# Substitutions in a minibinder against angiotensin-converting enzyme 2

Target, annotated as angiotensin-converting enzyme 2 from Solanoideae: MSSGDGPKVSCEEIQMVQNRIEYCLRQYMSRKEVVNTLFIQDNIEPTFTELVWQKLEEENQEFFQAYYLKLMVKEQIIEFNRLLSEQVKMTQQVPSAIASLPMSNGCNIMPNFFKKT

Starting binder: DEEVDEEELVAQLREIANELQDLLLKIDIPAAVFVEIIEFLRDVVRRLRSGDLDPREALRGMRRKVRGLRAVEEDEEEEEEED

In silico complex, binder last:
């Protein structure tokens, strides 16, 4: 076996990281989530994971283009679900204050809307 | 009655959102369609937050998007649900 004369990246190491990335892709994880997960759980250096990710992107450009759009959908669904929870709480917490106060005169003072500012 | 409506409405909204996500994650469709759905969802969220959109109307709108995507997926007819 060519253990080499220094730290070399073997095909086995690349394949292992590719396999882990592919598993994460089936879970629709973002690149940052994958890099962090492999670092924390598998002790894989982030720069190495990013290198393998770039290789996969170059080899599978159409797949990753669609994949990134799918991640955006997932994020919008998460935001929608958070809104549902916030709307229920808002209905319970402000029974008549909205009806009698011109709260809309302010710029985004509503409790669930400040993320954009 | 009204309490059941609220809890059931929220559950149906979560269910339709999950169904929409599931379709979009599985289907190979043009990027323009993804962008259109993403913009639709952003508009729904904005209008729900501002109070300009009734959650029941949001549910109906999302159901129409799901029906449209299922028609693109083909083979799956949407005659099961009315309204």
């Amino acid at each position: 076996m060519s253990s080499g004369d220094g730290p070399k990246v073997s095909c086995e190491e690349i394949q292992m990281v590719q396999n882990r990335i592919e598993y994460c892709l089936r879970q629709y994880m973002s690149r940052k989530e994958v890099v962090n997960t492999l670092f924390i759980q598998d002790n894989i250096e982030p720069t190495f994971t990013e290198l393998v990710w770039q290789k996969l992107e170059e080899e599978n450009q159409e797949f990753f283009q669609a994949y990134y759009l799918k991640l955006m959908v997932k994020e919008q669904i998460i935001e929608f679900n958070r809104l549902l929870s916030e709307q229920v709480k808002m209905t319970q917490q402000v029974p008549s204050a909205i009806a009698s106060l011109p709260m809309s005169n302010g710029c985004n003072i509503m409790p669930n809307f400040f993320k954009k500012t | 009655d009204e309490e059941v409506d609220e809890e059931e409405l929220v559950a149906q909204l979560r269910e339709i959102a999950n169904e929409l996500q599931d379709l979009l994650l599985k289907i190979d469709i043009p990027a323009a369609v993804f962008v259109e759905i993403i913009e639709f969802l952003r508009d729904v969220v904005r209008r729900l937050r501002s109070g300009d959109l009734d959650p029941r109307e949001a549910l109906r709108g999302m159901r129409r998007k799901v029906r449209g995507l299922r028609a693109v997926e083909e083979d799956e007819e949407e005659e099961e649900e009315e309204d």

All structures and effects described here are computed, and none comes from experiment.

1. The starting binder is the first incumbent, the best design so far. This design puts aspartate in place of both Leu48 and Arg49 on its second helix. Both rest against the target's Leu83, and Arg49 forms a salt bridge with the target's Glu79. Predicted binding shows a large loss relative to the incumbent. No reliable complex emerges, probably because the carboxylates suit neither hydrophobic Leu83 nor negatively charged Glu79.

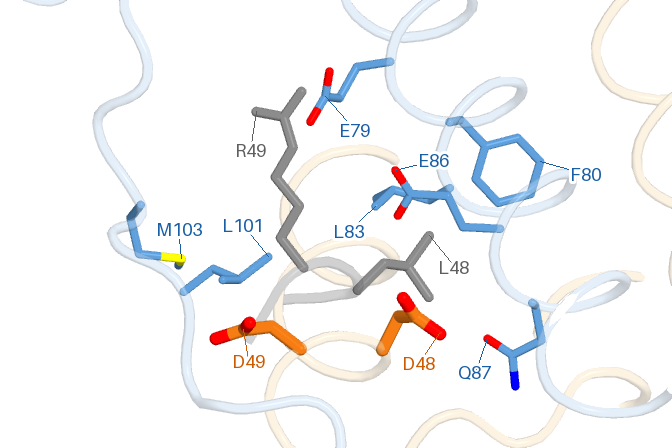
Aspartate in place of Leu48 and Arg49 near the target's Glu79 and Leu83, with old side chains gray, new ones orange and target residues blue. Throughout, dashed lines are the polar contacts of just the one model drawn; only those that persist from model to model count as bonds in the text.

2. Glycine goes in place of Asn18, which grazes the target's Ile77 and Asn81, and tyrosine in place of Leu48, which lies against its Leu83. Adding these to the binder should make predicted binding weaker. Tyr48 reaches the target's Phe80, Leu83, Leu84 and Gln87 and hydrogen-bonds to its backbone, but Gly18 makes no steady contact, and the binder's Ala17 and Val45 lose some packing. The ring may crowd its neighbors, or glycine may destabilize the first helix.

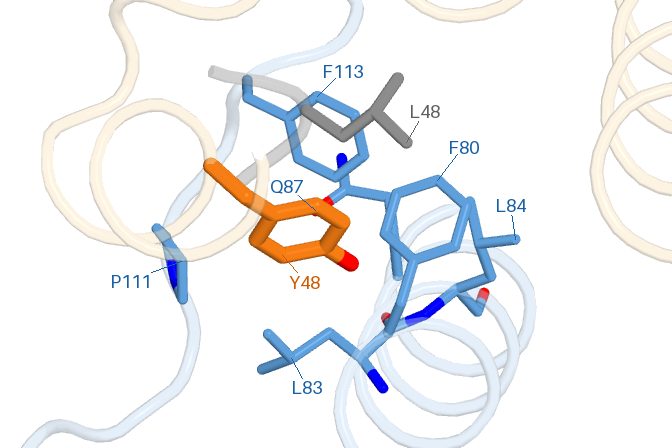
Tyrosine in place of Leu48, with the target's Phe80, Leu83, Leu84 and Gln87.

3. Leucine goes in place of Gln21, which lies against the target's Lys74 and Ile77, and histidine in place of Phe34, which covers its Leu69, Lys70 and Val73. In the model, the pair seems inconsequential for binding, and the incumbent stays. Leu21 adds a contact with Val73 while His34 gives one up, so a gain and a loss of hydrophobic packing may cancel.

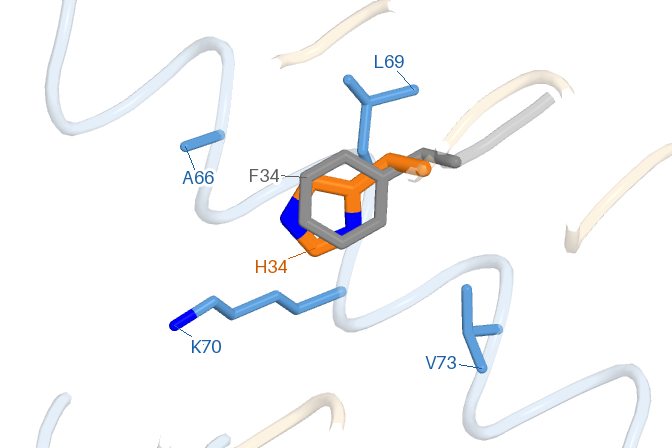
Histidine in place of Phe34, with the target's Leu69, Lys70 and Val73.

4. This design has leucine in place of both Gln21, beside the target's Lys74 and Ile77, and Arg49, which pairs with its Glu79 and touches Leu83. Per the model, binding moves sharply downward from the incumbent. Leu21 keeps the glutamine's partners and Leu49 still touches Leu83, but the salt bridge is gone and packing thins at the binder's Arg14, Ala17 and Val45. Since Leu21 is tolerated in design 3, losing the arginine is the likelier cause.

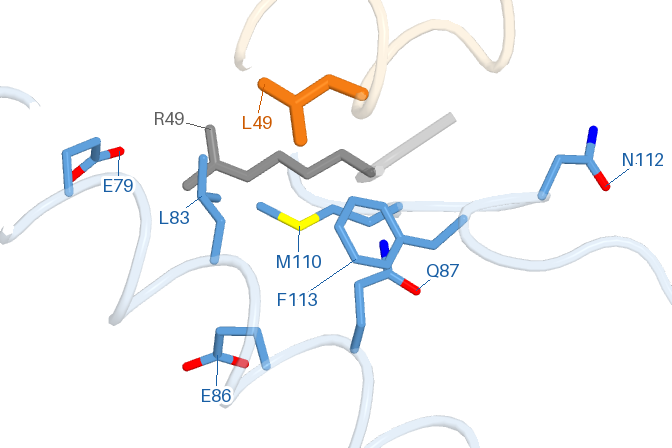
Leucine in place of Arg49, with the target's Glu79 and Leu83.

5. Alanine goes in place of Leu41, which rests on the target's Gln76, and methionine in place of Arg49, the partner of its Glu79. The mutant is predicted to bind far less avidly than the incumbent. The model cannot place it with confidence. Methionine has much of arginine's reach but no charge, and alanine may leave a gap in the second helix's binding face, so either could be responsible.

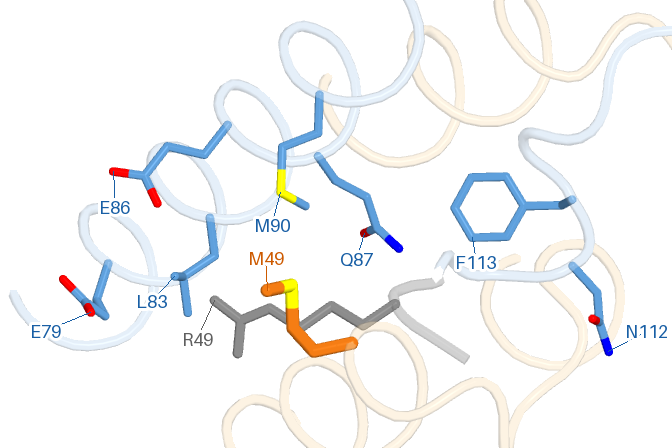
Methionine in place of Arg49, with the target's Glu79, Leu83 and Glu86.

6. Phenylalanine goes in place of both Leu25 and Leu41. Leu25 contacts the target's Tyr28 and Lys70 through packing and backbone hydrogen bonds, and Leu41 touches its Gln76. With both substitutions present, the binder's hold is expected to loosen. Phe41 extends to the target's Ile77 and Phe80, but Phe25 retains only its packing, and the binder's Ala17, Val45 and Arg49 each lose packing. The larger rings may keep the helices from seating closely.

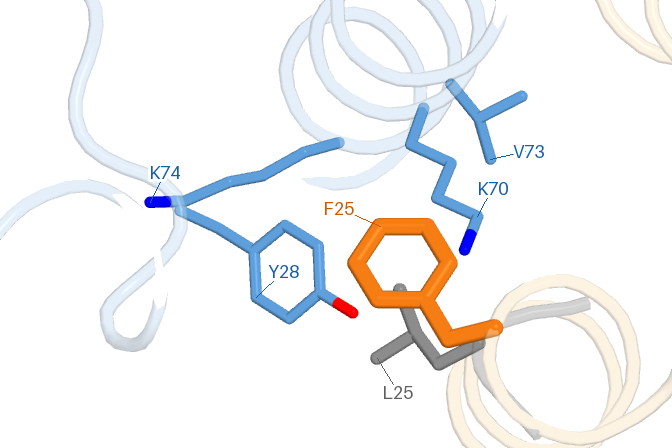
Phenylalanine in place of Leu25, with the target's Tyr28 and Lys70.

7. Phenylalanine goes in place of Leu13, which sits on the target's Phe80 and Leu84, and of Ile38, which sits on its Met72 and Val73. The computed result for binding is a large loss against the incumbent. No dependable pose is found. Both sites stay hydrophobic, which suggests that at least one lacks room for an aromatic ring.

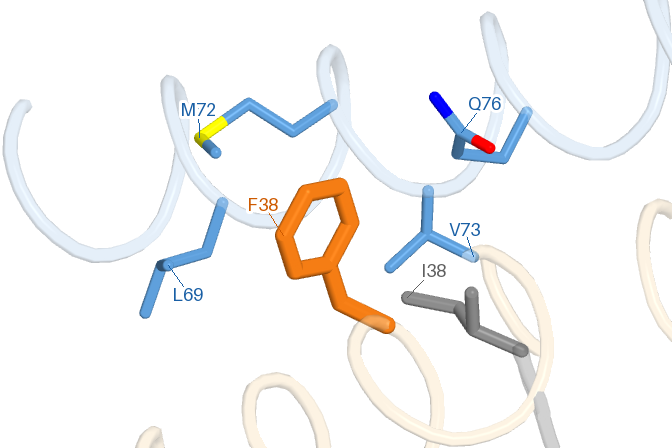
Phenylalanine in place of Ile38, with the target's Leu69, Met72 and Val73.

8. Glutamate goes in place of Arg46, which has no lasting target contact, and leucine in place of Arg49, which meets the target's Glu79 and Leu83. These changes should make modelled binding much weaker. The binder's position becomes uncertain. As in design 4, Leu49 cannot form the salt bridge, and Glu46 may compound this by adding negative charge near an acidic stretch of the target.

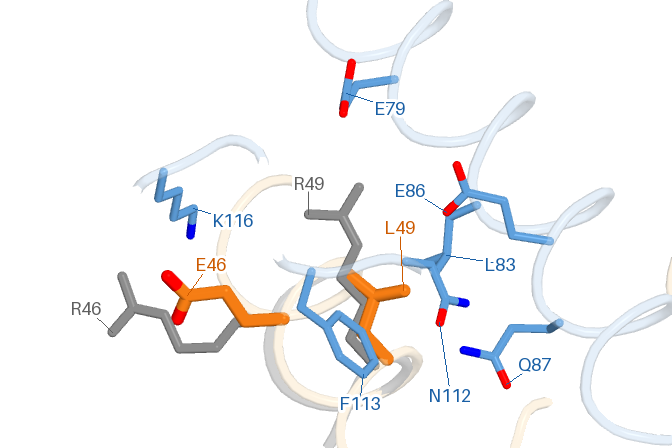
Leucine in place of Arg49 and glutamate in place of Arg46, with the target's Glu79, Leu83 and Glu86.

9. Asparagine goes in place of Ala17, which nestles against the target's Ile77 and Phe80, and threonine in place of Leu25, which engages its Tyr28 and Lys70. The pair appears unfavorable to predicted binding. The binder shifts: Asn17 trades hydrophobic packing for a hydrogen bond to the target's Asn81, Thr25 only brushes Tyr28, and the binder's Arg14 leaves the target's Leu84 and Ser85. Some packing appears elsewhere, but polar side chains probably fit these largely nonpolar sites poorly.

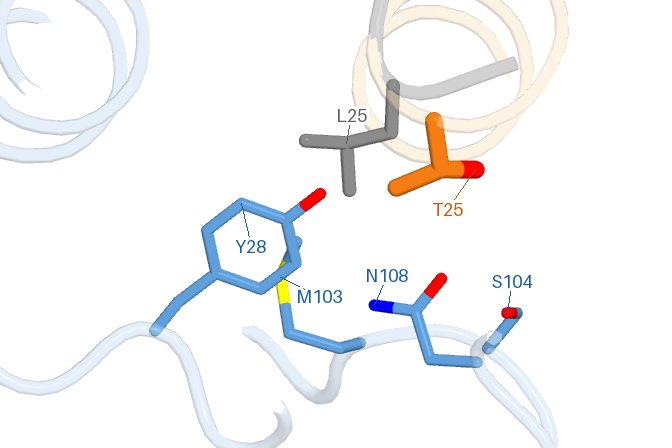
Threonine in place of Leu25, with the target's Tyr28.

10. Proline goes in place of Asp28, a binder loop residue with no steady target contact, and leucine in place of Phe34, which covers the target's Leu69, Lys70 and Val73. Per the model, binding moves neither up nor down, and the incumbent stays. Leu34 exchanges Val73 for the target's Ala66, Pro28 skims Lys70, and the binder's Val35 and Ile38 settle onto Leu69. Position 34 evidently can do without a ring, perhaps because its neighbors compensate.

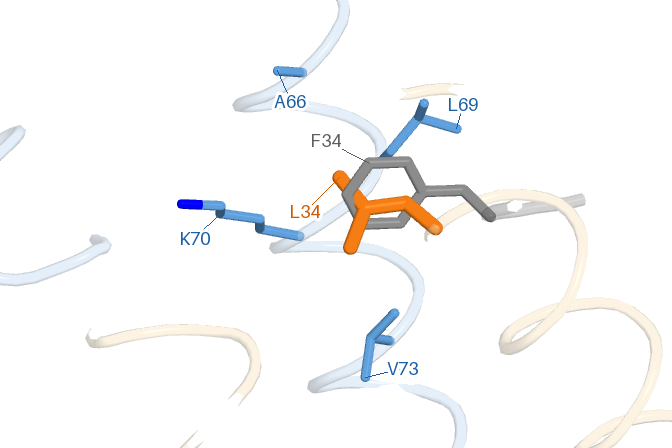
Leucine in place of Phe34, with the target's Ala66, Leu69, Lys70 and Val73.

11. Glutamate goes in place of Leu25, next to the target's Tyr28 and Lys70, and glutamine in place of Leu41, next to its Gln76. This mutant is predicted to bind much less avidly than the incumbent. It yields no trustworthy pose. Although lysine and glutamine look like partners for polar groups, the leucines probably use the nonpolar parts of those side chains, and may also support the binder's own fold.

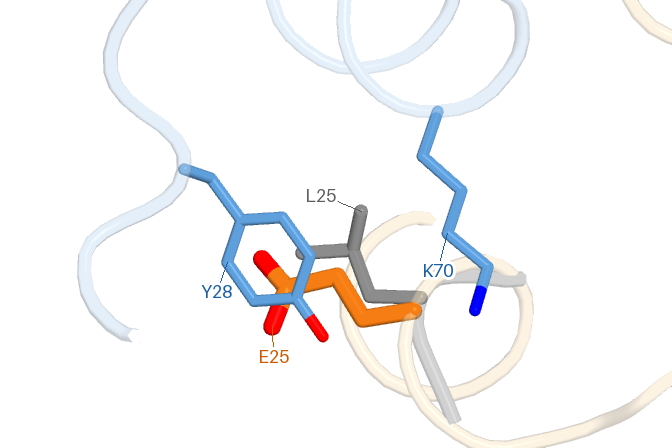
Glutamate in place of Leu25, with the target's Tyr28 and Lys70.

12. Tyrosine goes in place of Arg46, which stays clear of the target, and valine in place of Arg49, which reaches its Glu79 and Leu83. Given these substitutions, the predicted hold loosens greatly. The model settles on no convincing complex. Valine is short, uncharged and a poor helix former, and the missing charge at 49 is what this design shares with designs 1, 4, 5 and 8.

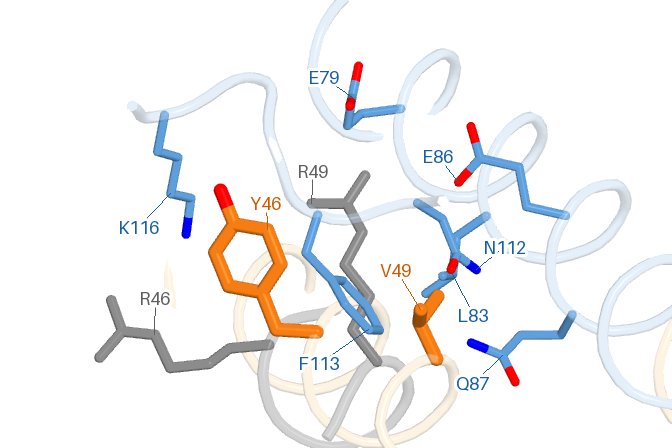
Valine in place of Arg49 and tyrosine in place of Arg46, with the target's Glu79 and Leu83.

13. Glutamine goes in place of Ile27, a loop residue grazing the target's Lys70, and threonine in place of Arg42, which leans on its Gln76. The predicted result is parity with the incumbent, which is kept. Gln27 and Thr42 touch those same partners only lightly, while the binder's Arg14 and Asn18 gain hydrogen bonds to the target's Asn81. Arg42 has no salt bridge to lose, which may be why it appears dispensable.

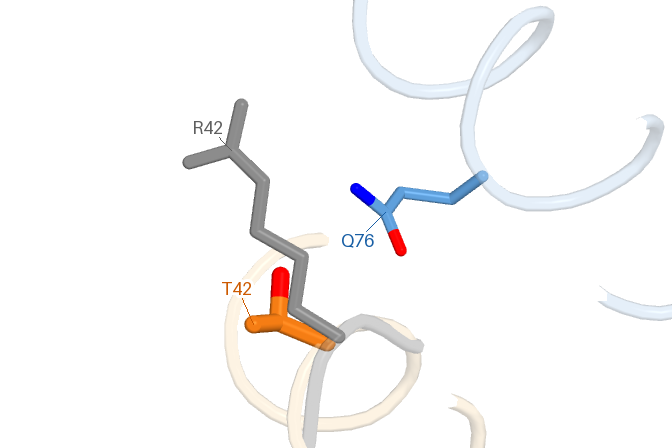
Threonine in place of Arg42, with the target's Gln76.

14. Threonine goes in place of Asn18, which brushes the target's Ile77 and Asn81, and phenylalanine in place of Val35, which brushes its Leu69. Adding them should make computed binding about the same, so the incumbent stands. Phe35 now rests on Leu69, Thr18 has no lasting contact, and the binder's Val45 slips off the target's Leu83. Both substituted positions seem peripheral, where extra packing may count for little.

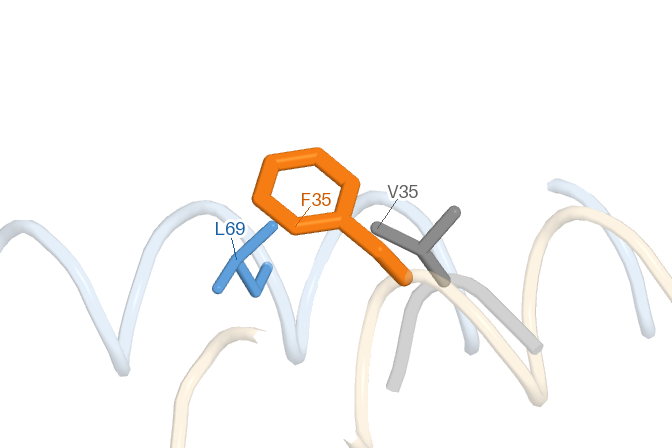
Phenylalanine in place of Val35, with the target's Leu69.

15. Tryptophan goes in place of Gln21, which contacts the target's Lys74 and Ile77, and methionine in place of Arg49, which contacts its Glu79 and Leu83. In the model, the combination seems strongly unfavorable to binding. No pose is assigned with confidence. Tryptophan may be too bulky, but losing the salt bridge could suffice, so this says little about position 21.

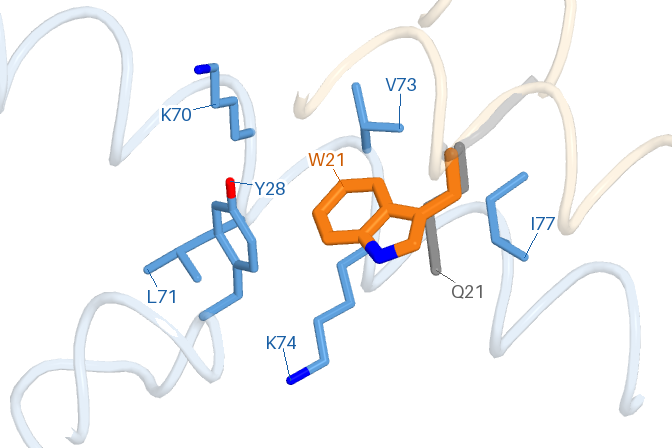
Tryptophan in place of Gln21, with the target's Val73, Lys74 and Ile77.

16. Histidine goes in place of Phe34, over the target's Leu69, Lys70 and Val73, and phenylalanine in place of Leu53, a loop residue without steady target contact. Per the model, binding moves upward, and this design becomes the incumbent. Phe53 reaches the target's Phe80 and Phe113, while His34 keeps Leu69 and Lys70. The binder's Asp28 also gains a salt bridge to Lys70, and its Asn18 a hydrogen bond to the target's Asn81. His34 accompanies no gain in design 3, so the new aromatic packing is the likelier contributor, though neither substitution is tested alone.

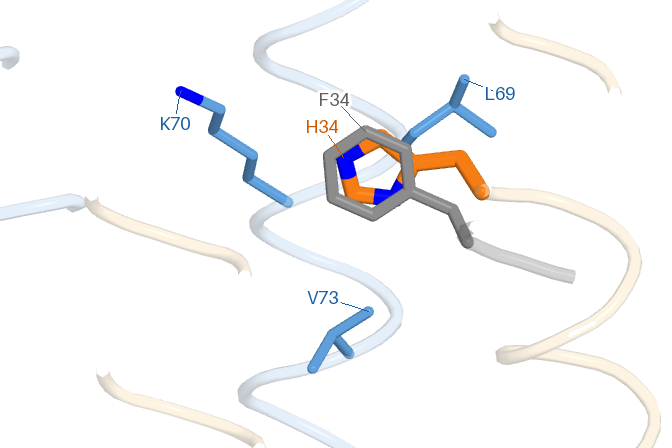
Histidine in place of Phe34, with the target's Leu69, Lys70 and Val73.

17. On the incumbent carrying His34 and Phe53, leucine goes in place of Gln21, beside the target's Lys74 and Ile77, and valine in place of Leu24, on its Val73. The mutant is predicted to bind more avidly and becomes the incumbent. Leu21 adds Val73 to its partners, and Val24 keeps Val73 while gaining packing and a backbone hydrogen bond with the target's Lys70. The binder's Ile27 also bonds to Lys70 through the backbone as Leu25 releases it, and Ile37 meets Val73. The smaller valine may let this end seat better, but the credit belongs to the pair.

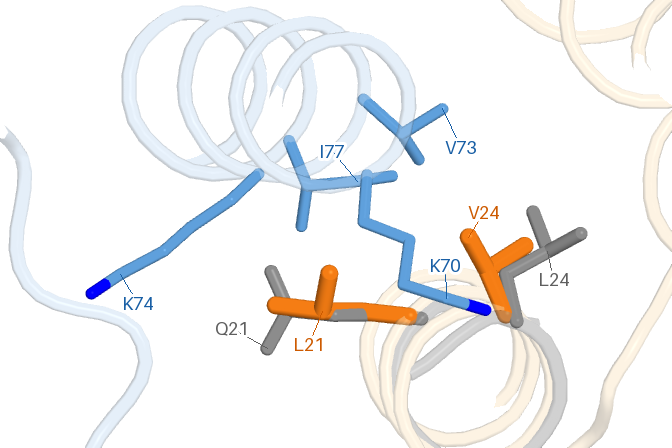
Leucine in place of Gln21 and valine in place of Leu24, with the target's Lys70, Val73, Lys74 and Ile77.

18. Leucine goes in place of Val10, which rests on the target's Leu84, Val88 and Phe114, and glycine in place of Val44, which rests on its Phe80. With both present, the predicted hold stays about as it is, and the incumbent is retained. Leu10 only skims Leu84 and Val88, Gly44 scarcely reaches Phe80, and the binder's Val45 gains contact with the target's Glu79. The contacts do not explain why the lost packing costs so little.

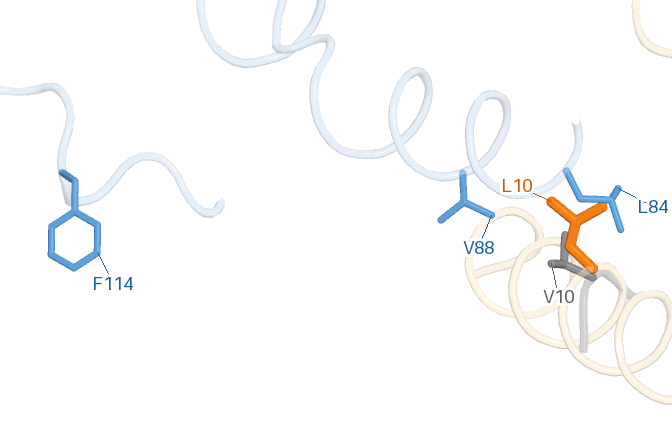
Leucine in place of Val10, with the target's Leu84, Val88 and Phe114.

The best design overall is design 17, carrying Leu21, Val24, His34 and Phe53. It has a confidently modelled interface and is predicted to bind far better than the starting binder.

Final binder: DEEVDEEELVAQLREIANELLDLVLKIDIPAAVHVEIIEFLRDVVRRLRSGDFDPREALRGMRRKVRGLRAVEEDEEEEEEED

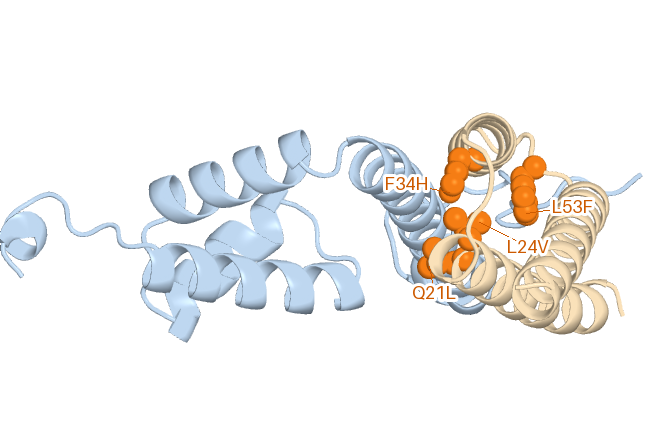
The whole final complex, with the target pale blue, the binder pale orange and side chains that differ from the start as orange spheres.

The predictions favor a binder that covers the target's hydrophobic stripe from Leu69 to Val88 with two helices and keeps arginine at position 49 opposite the target's Glu79. Every design lacking that arginine fares far worse, though each has a second substitution. Around the target's Phe80, Leu83 and Leu84, the favored binder residues are Leu13, a small Ala17 and Leu48, with an aromatic ring at 53 reaching Phe80 and, in the final model, the target's Phe114.

Around the target's Lys70, Val73 and Ile77, the predictions favor aliphatic side chains: Leu21 together with Val24, alongside Ile38 and Leu41. The binder's Leu25 holds the target's Tyr28, while its backbone at 24 and 27 bonds to Lys70. Binder positions 34, 35 and 42 appear more permissive. The changes to avoid, all judged from paired substitutions, are a neutral or acidic residue at 49, aromatic rings at 13, 25, 38, 41 or 48, polar or charged side chains at 17, 25, 41 or 48, and trimming Leu41 to alanine.